User: The target is secretory immunoglobulin A-binding protein EsiB from Acidithiobacillus: MTNMPGKQFIFMCGLMLMPIGAMASSDATSALSSSSVTAHTLANWRAGAEHGYGPDQYRLGLAYATGDGVPQNLSEAAYWWRKSADNLYPQAELMMGNAYAHGWGVSRDINRAIHWWKTAARSEAADVARRAQFLLDSAA

The starting nanobody, numbered sequentially along its chain, is: QLQLVESGGGLVQAGGSLRLSCTASGSARGMGWFRQGPGKEREFVAYINFLLDKTYYADSVKGRFTISRDNAKNTLYLQMNSLKSEDTAVYYCAAVSRSRGGDEVWGKGTRVTVSS

Backbone model:
């Protein structure tokens, strides 16, 4: 059983993150599969995700995008990332922008991508906001 | 760096009540409670999204538990009424930080034991 006392739990998705483009490639899938999510961890994320907990919704989306602990499914990834973004989780706002820009689990739509990147750029999460602004600047 | 300190756990008889507290050292985008019972997986209990002003409860606790916030004390509460033996668990406070990358923060937990 996972025990979290005494430690600031920062979900390690950021440390295991590949560039967004790599999430749709075999290289990203292979690298992330070497650190496979356990069935126990996935169940914990699903429980939080089902009840509006944005960080777990985002993690569940990443698991589907990379096929870690579940078969890869970009449509499921986009679904859970959208729920996370609707709960104003900054990483998911950025990810929805990237998903629309590249057609991950959604039809490619640069206007919707720009909309989500603008949302992420207004975030109080400075790292996310900087990445979003860079993407907006690059799209101009 | 956001820190969370839980308190209020203890031993209580079935049908009784208990109030948990979680004091945060800074602002958060949302805060909530999770629990892990003996031999069980972590279970969502309740969560408040502060930015949307929306509150969520697990089906197993709806009508019995109330999550609330005291902004002046920067403290989250979980009022637990009509306690059952299956509510026995370590209860963890969790928060999503407003700064940096929206980091998730967890407390050390407080134990609740419901005796029948």
């Amino acid at each position: 059983m996972t025990n979290m006392p005494g430690k600031q739990f920062i979900f390690m998705c950021g440390l295991m993150l590949m560039p967004i483009g790599a999430m749709a490639s075999s290289d990203a899938t292979s690298a992330l599969s070497s650190s496979s999510v356990t069935a126990h961890t996935l169940a914990n994320w699903r429980a939080g995700a089902e009840h509006g907990y944005g960080p777990d919704q985002y993690r569940l989306g990443l698991a589907y995008a990379t096929g870690d602990g579940v078969p890869q499914n970009l449509s499921e990834a986009a679904y859970w990332w959208r729920k996370s973004a609707d709960n104003l989780y900054p990483q998911a706002e950025l990810m929805m922008g990237n998903a629309y820009a590249h057609g991950w689990g959604v039809s490619r739509d640069i206007n919707r991508a720009i909309h989500w990147w603008k949302t992420a750029a207004r975030s109080e999460a400075a790292d996310v906001a900087r990445r979003a602004q860079f993407l907006l600047d690059s799209a101009a | 760096q956001l820190q969370l300190v839980e308190s209020g756990g203890g031993l209580v008889q079935a049908g009784g009540s208990l109030r948990l507290s979680c004091t945060a050292s800074g602002s958060a985008r949302g805060m909530g409670w999770f629990r892990q019972g003996p031999g069980k997986e972590r279970e969502f209990v309740a969560y408040i999204n502060f930015l949307l002003d929306k509150t969520y409860y697990a089906d197993s606790v709806k009508g019995r538990f109330t999550i609330s916030r005291d902004n002046a004390k920067n403290t989250l509460y979980l009022q637990m009424n009509s306690l059952k033996s299956e509510d026995t668990a370590v209860y963890y406070c969790a928060a999503v930080s407003r700064s940096r990358g929206g980091d998730e923060v967890w407390g050390k937990g407080t134990r609740v034991t419901v005796s029948s």

Expert: The structures are computed rather than measured, so every effect on binding is a prediction too.

User: The first round is V96I, in the binder's CDR3 loop. Val96 rests against the target's Pro55 and Tyr89. What happens?

Expert: The mutation is predicted to boost binding and enters the template. Ile96 keeps both contacts and reaches target Tyr53, so its extra carbon probably fills spare room among these rings. Binder Arg100 also gains a backbone hydrogen bond with target Asp127.

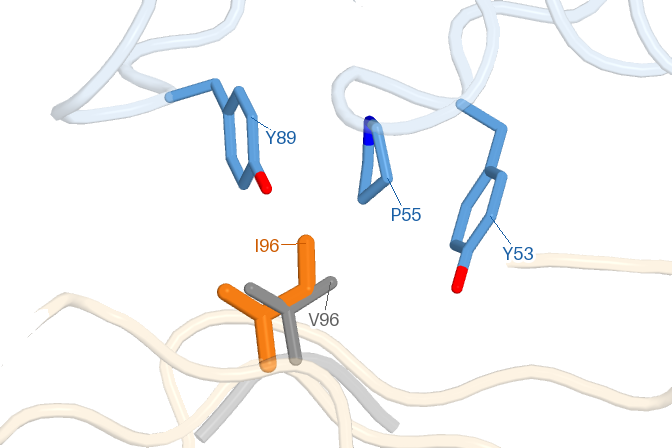
V96I is shown with the old side chain gray, the new one orange, and target Tyr53, Pro55 and Tyr89 blue. Here and below, any dashes link polar atoms that lie close in one sampled model; only those that persist from model to model count as bonds in the text.

User: What about R100P? In the same loop, Arg100 bonds backbone to backbone with target Ala126 and Asp127.

Expert: It is predicted to be harmless, but the template keeps arginine. Pro100 preserves those bonds, suggesting they don't require arginine's side chain. Elsewhere, binder Arg29 gains a salt bridge with target Glu124, while binder Arg42 loses its bridge to target Asp56.

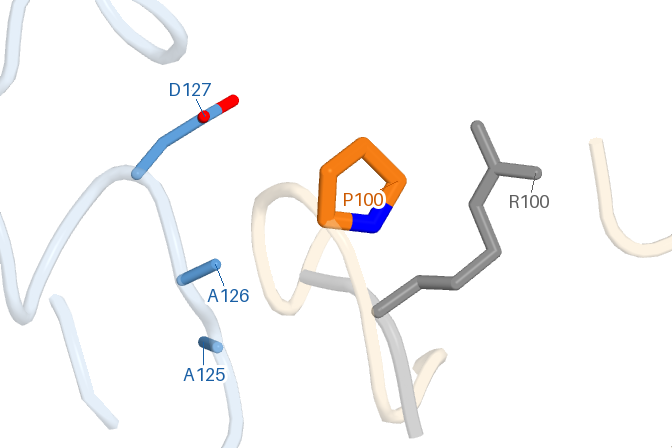
R100P is shown beside target Ala125, Ala126 and Asp127.

User: And G102A? Gly102, also in CDR3, only grazes target Tyr89, Gln91 and Ala125.

Expert: This is a predicted gain, and it joins V96I in the template. Ala102 sits against target Pro90. Its methyl group likely suits that nonpolar ring, and replacing flexible glycine may also steady the loop.

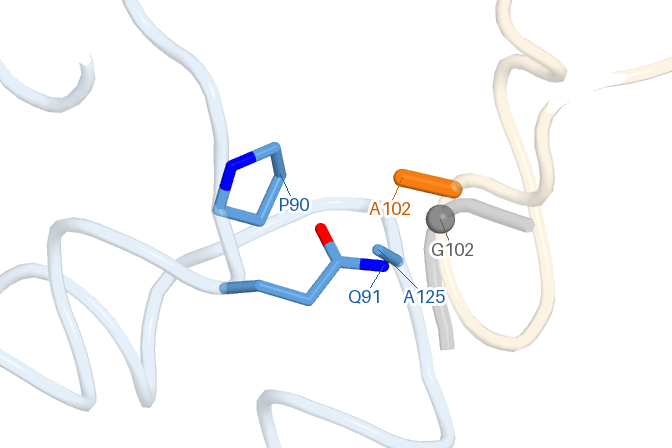
G102A appears with target Pro90, Gln91 and Ala125.

User: Tyr47, at the edge of the binder's CDR2, lies against target Gly52 and Tyr53. How does Y47L fare?

Expert: The variant is far less likely to bind, by the model, so tyrosine stays. No reliable bound arrangement emerges. Leucine plausibly cannot replace the broad, flat ring that covers this target loop.

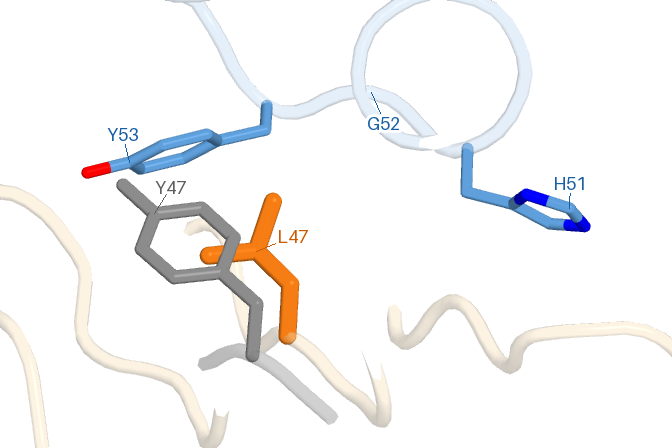
Y47L is drawn with target His51, Gly52 and Tyr53.

User: D103K reverses a charge in CDR3, where Asp103 has no consistent contact with the target. What follows?

Expert: Predicted binding is essentially unchanged, and the template stands. Lys103 finds no lasting partner either, which may be why the charge matters little. Binder Arg100 loses its backbone bonds to target Ala126 and Asp127, at no evident cost.

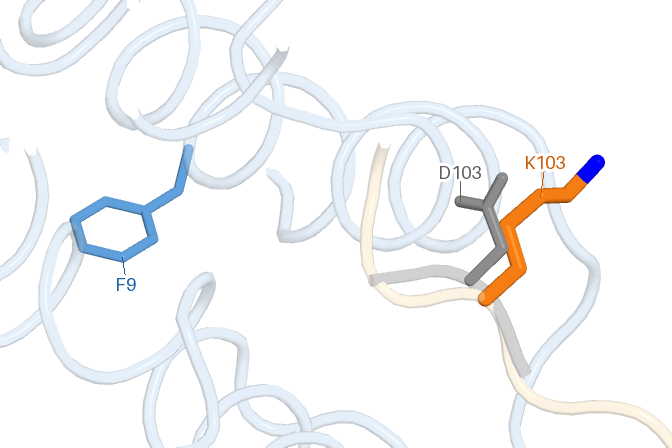
D103K is shown with target Phe9.

User: In the binder's CDR1, Arg29 hydrogen-bonds to the backbone of target Leu88 and leans on Pro90. What does R29F do?

Expert: It comes out neutral in the model and isn't carried forward. Phe29 gives up the hydrogen bond but touches target Pro90 and Glu124, while binder Arg100 settles against target Asp127. The added packing may offset the lost bond.

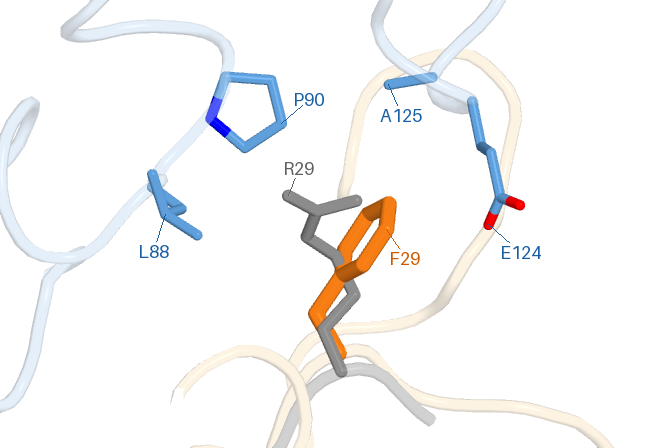
R29F appears beside target Leu88, Pro90, Glu124 and Ala125.

User: How about R100V, back where the binder's arginine pairs its backbone with target Ala126 and Asp127?

Expert: Valine is predicted to diminish binding, so Arg100 remains. Val100 keeps the backbone bonds and even adds packing against target Asp127, so the contacts don't explain the loss.

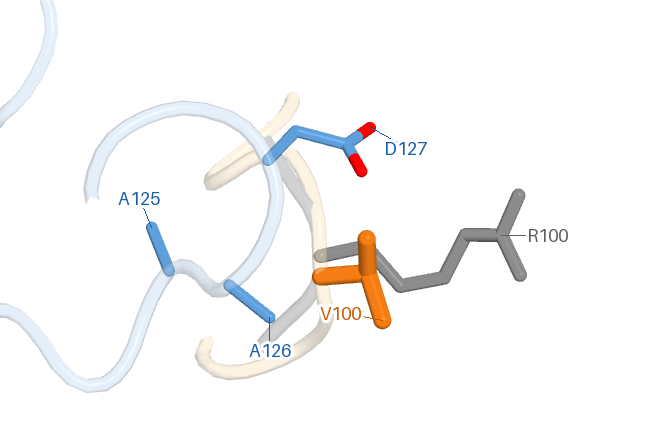
R100V is drawn with target Ala125, Ala126 and Asp127.

User: And R100L, replacing that same backbone-bonded arginine with leucine?

Expert: That is a predicted loss, and it is set aside. The bonds to target Ala126 and Asp127 again survive. Since proline is tolerated, losing the charge seems an insufficient explanation. Branched, greasy side chains may simply suit this loop position poorly.

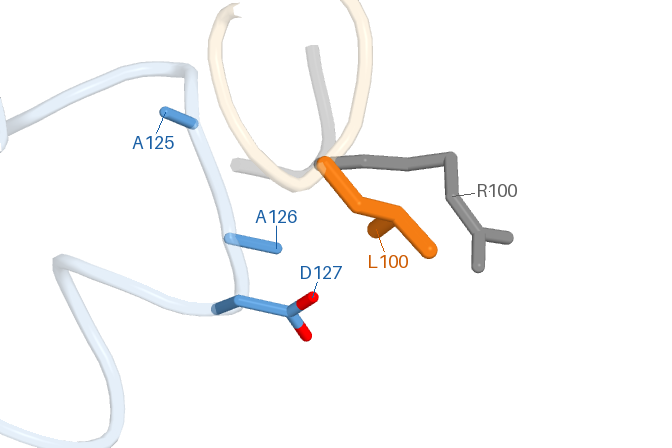
R100L is shown near target Ala125, Ala126 and Asp127.

User: The next round is R29Y, changing the binder arginine that meets target Pro90 and the Leu88 backbone. What is the result?

Expert: The model sees little difference in binding, so the template keeps Arg29. Tyr29 stays against target Pro90 and hydrogen-bonds to Ser123 and the backbones of Glu124 and Ala125. This looks like an even trade for arginine's interactions.

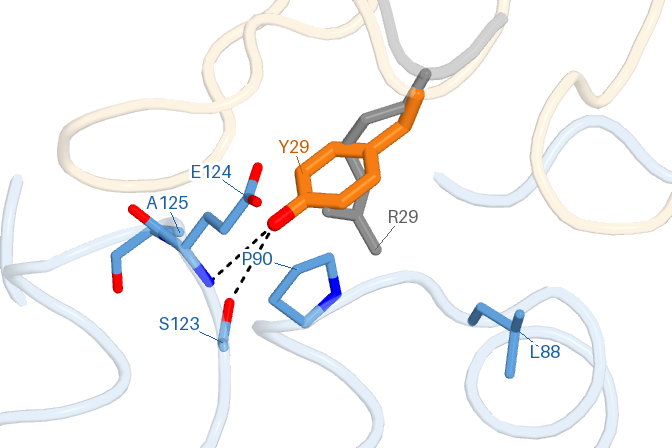
R29Y appears with target Leu88, Pro90, Ser123, Glu124 and Ala125.

User: What about D103Y, at the binder aspartate with no regular target partner?

Expert: It is predicted to be harmful, and Asp103 stays. Tyr103 makes no stable contact either, leaving the cause unclear. Since aspartate and lysine both serve, the loop may prefer a charged, well-hydrated side chain to an aromatic ring.

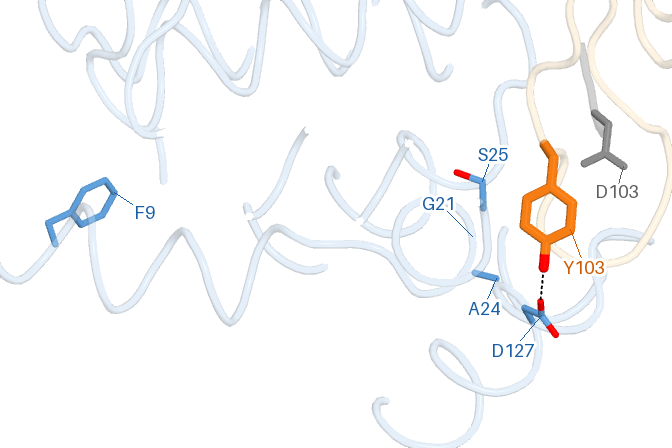
D103Y is drawn with target Phe9, Gly21, Ala24, Ser25 and Asp127.

User: Y47E puts an acid in place of the binder ring lying on target Gly52 and Tyr53. How does that go?

Expert: A large predicted loss follows, and the template is unchanged. The model cannot place the binder with confidence. With both leucine and glutamate faring badly, this patch seems to need tyrosine's size and shape.

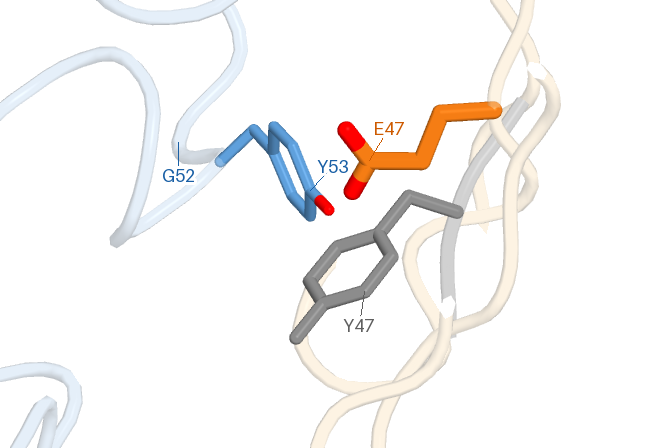
Y47E is shown beside target Gly52 and Tyr53.

User: In the current template, Ile96 touches target Pro55 and Tyr89. What does I96M do?

Expert: It is predicted to diminish binding sharply, so isoleucine is retained. Met96 touches the same residues, but binder Tyr47 loses its packing with target Gly52, and binder Glu104 no longer rests on target Tyr53 or sits near Asp56. Binder Asp59 gains a hydrogen bond to target His51. Longer and more flexible than valine or isoleucine, methionine may shift the surrounding interface.

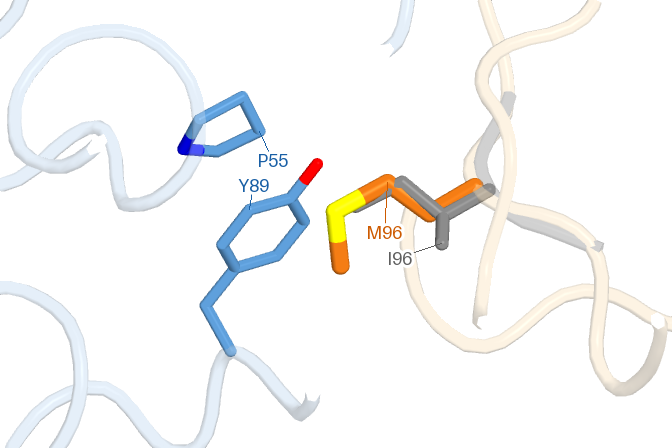
I96M appears with target Pro55 and Tyr89, with the old binder laid onto the new pose.

User: Asn49, in the binder's CDR2, hydrogen-bonds to the backbone of target Asn87. What happens with N49P?

Expert: By the model, binding becomes much less likely, and the mutation is dropped. There is no dependable complex to inspect. Proline cannot donate that hydrogen bond, and its rigid ring may also distort the loop.

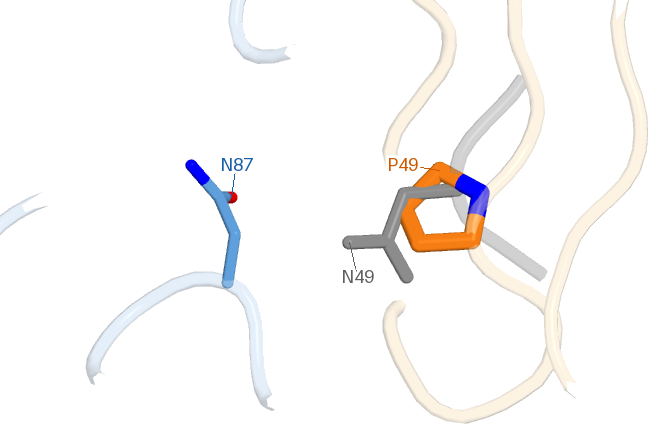
N49P is drawn with target Asn87.

User: R100S puts a small polar residue where the binder's backbone meets target Ala126 and Asp127. What is the effect?

Expert: Serine is predicted to be harmless, though it doesn't displace Arg100 from the template. It keeps the backbone bonds, nestles against target Ala126 and adds a hydrogen bond to Asp127. Its polarity may suit this spot better than valine or leucine does.

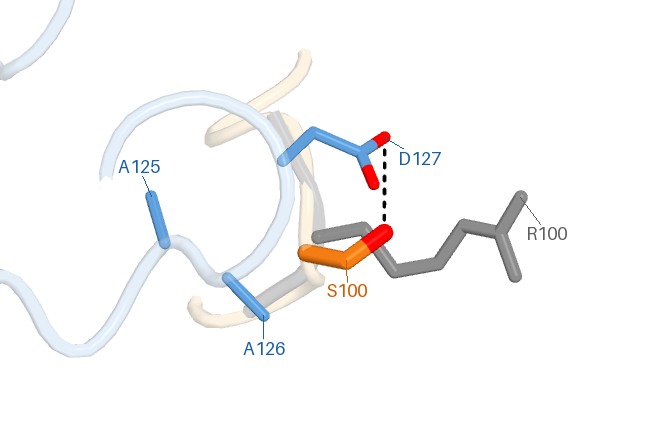
R100S appears beside target Ala125, Ala126 and Asp127.

User: And E104Y? In CDR3, Glu104 forms a salt bridge with target Arg59, touches and hydrogen-bonds to target Tyr53, and lies near the target's similarly charged Asp56.

Expert: The mutation is predicted to be very harmful, so Glu104 stays. No convincing binding pose is found. The acid's bonds to target Arg59 and Tyr53 probably outweigh any repulsion from Asp56, and tyrosine may also be too bulky.

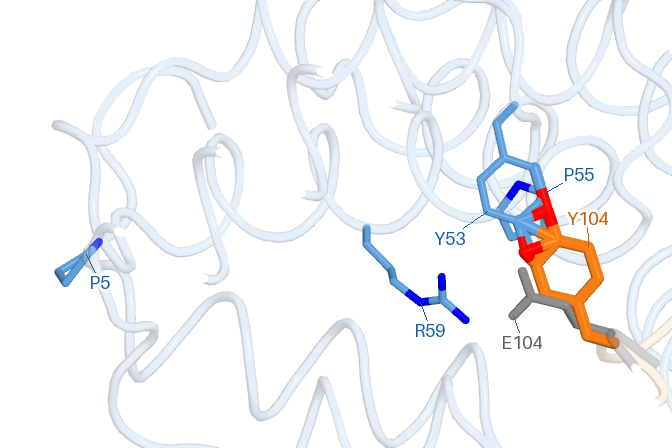
E104Y is shown with target Pro5, Tyr53, Pro55 and Arg59.

User: Leu52, in the binder's CDR2, presses against target Asn87 and Leu88. What about L52E?

Expert: The predicted loss is large, and leucine is kept. The binder's placement becomes uncertain. Glutamate likely forfeits nonpolar packing against target Leu88 and brings a charge that is costly to bury.

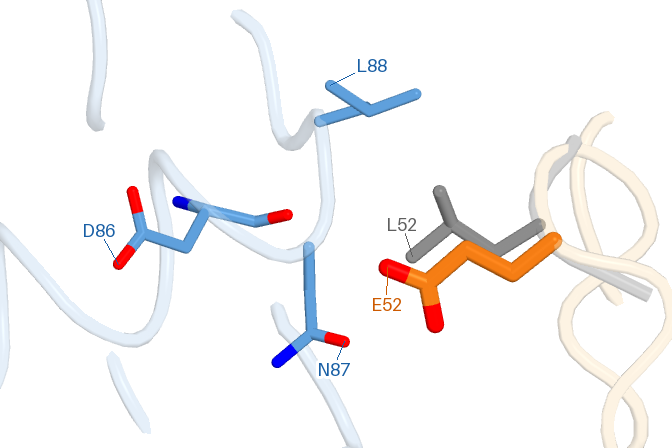
L52E is drawn with target Asp86, Asn87 and Leu88, with the variant laid onto the earlier design's pose.

User: Which design is best overall?

Expert: The template carrying V96I and G102A is far more likely to bind than the starting nanobody, by the model, and its interface is predicted with confidence: QLQLVESGGGLVQAGGSLRLSCTASGSARGMGWFRQGPGKEREFVAYINFLLDKTYYADSVKGRFTISRDNAKNTLYLQMNSLKSEDTAVYYCAAISRSRGADEVWGKGTRVTVSS

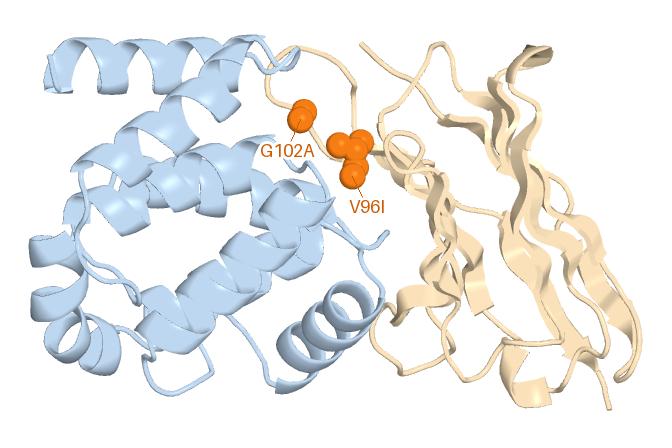
The whole complex shows the target in pale blue and the binder in pale orange, with the V96I and G102A side chains as orange spheres.

User: What does this target want from a binder?

Expert: The predictions favor closely fitted nonpolar side chains in CDR3: isoleucine at 96 against target Pro55 and Tyr89, and alanine at 102 against target Pro90. They also favor keeping the binder's aromatic Tyr47 over target Gly52 and Tyr53, its hydrogen-bonding Asn49 at the target's Asn87 backbone, its hydrophobic Leu52 on target Leu88, and its acidic Glu104 paired with target Arg59 and Tyr53.

Other binder positions allow more choice. Position 29 accepts arginine, phenylalanine or tyrosine, 100 accepts arginine, proline or serine, and 103 accepts either charge. The changes to avoid, by the model, are leucine or glutamate at 47, proline at 49, glutamate at 52, methionine at 96 and tyrosine at 104, with smaller penalties for valine or leucine at 100 and tyrosine at 103.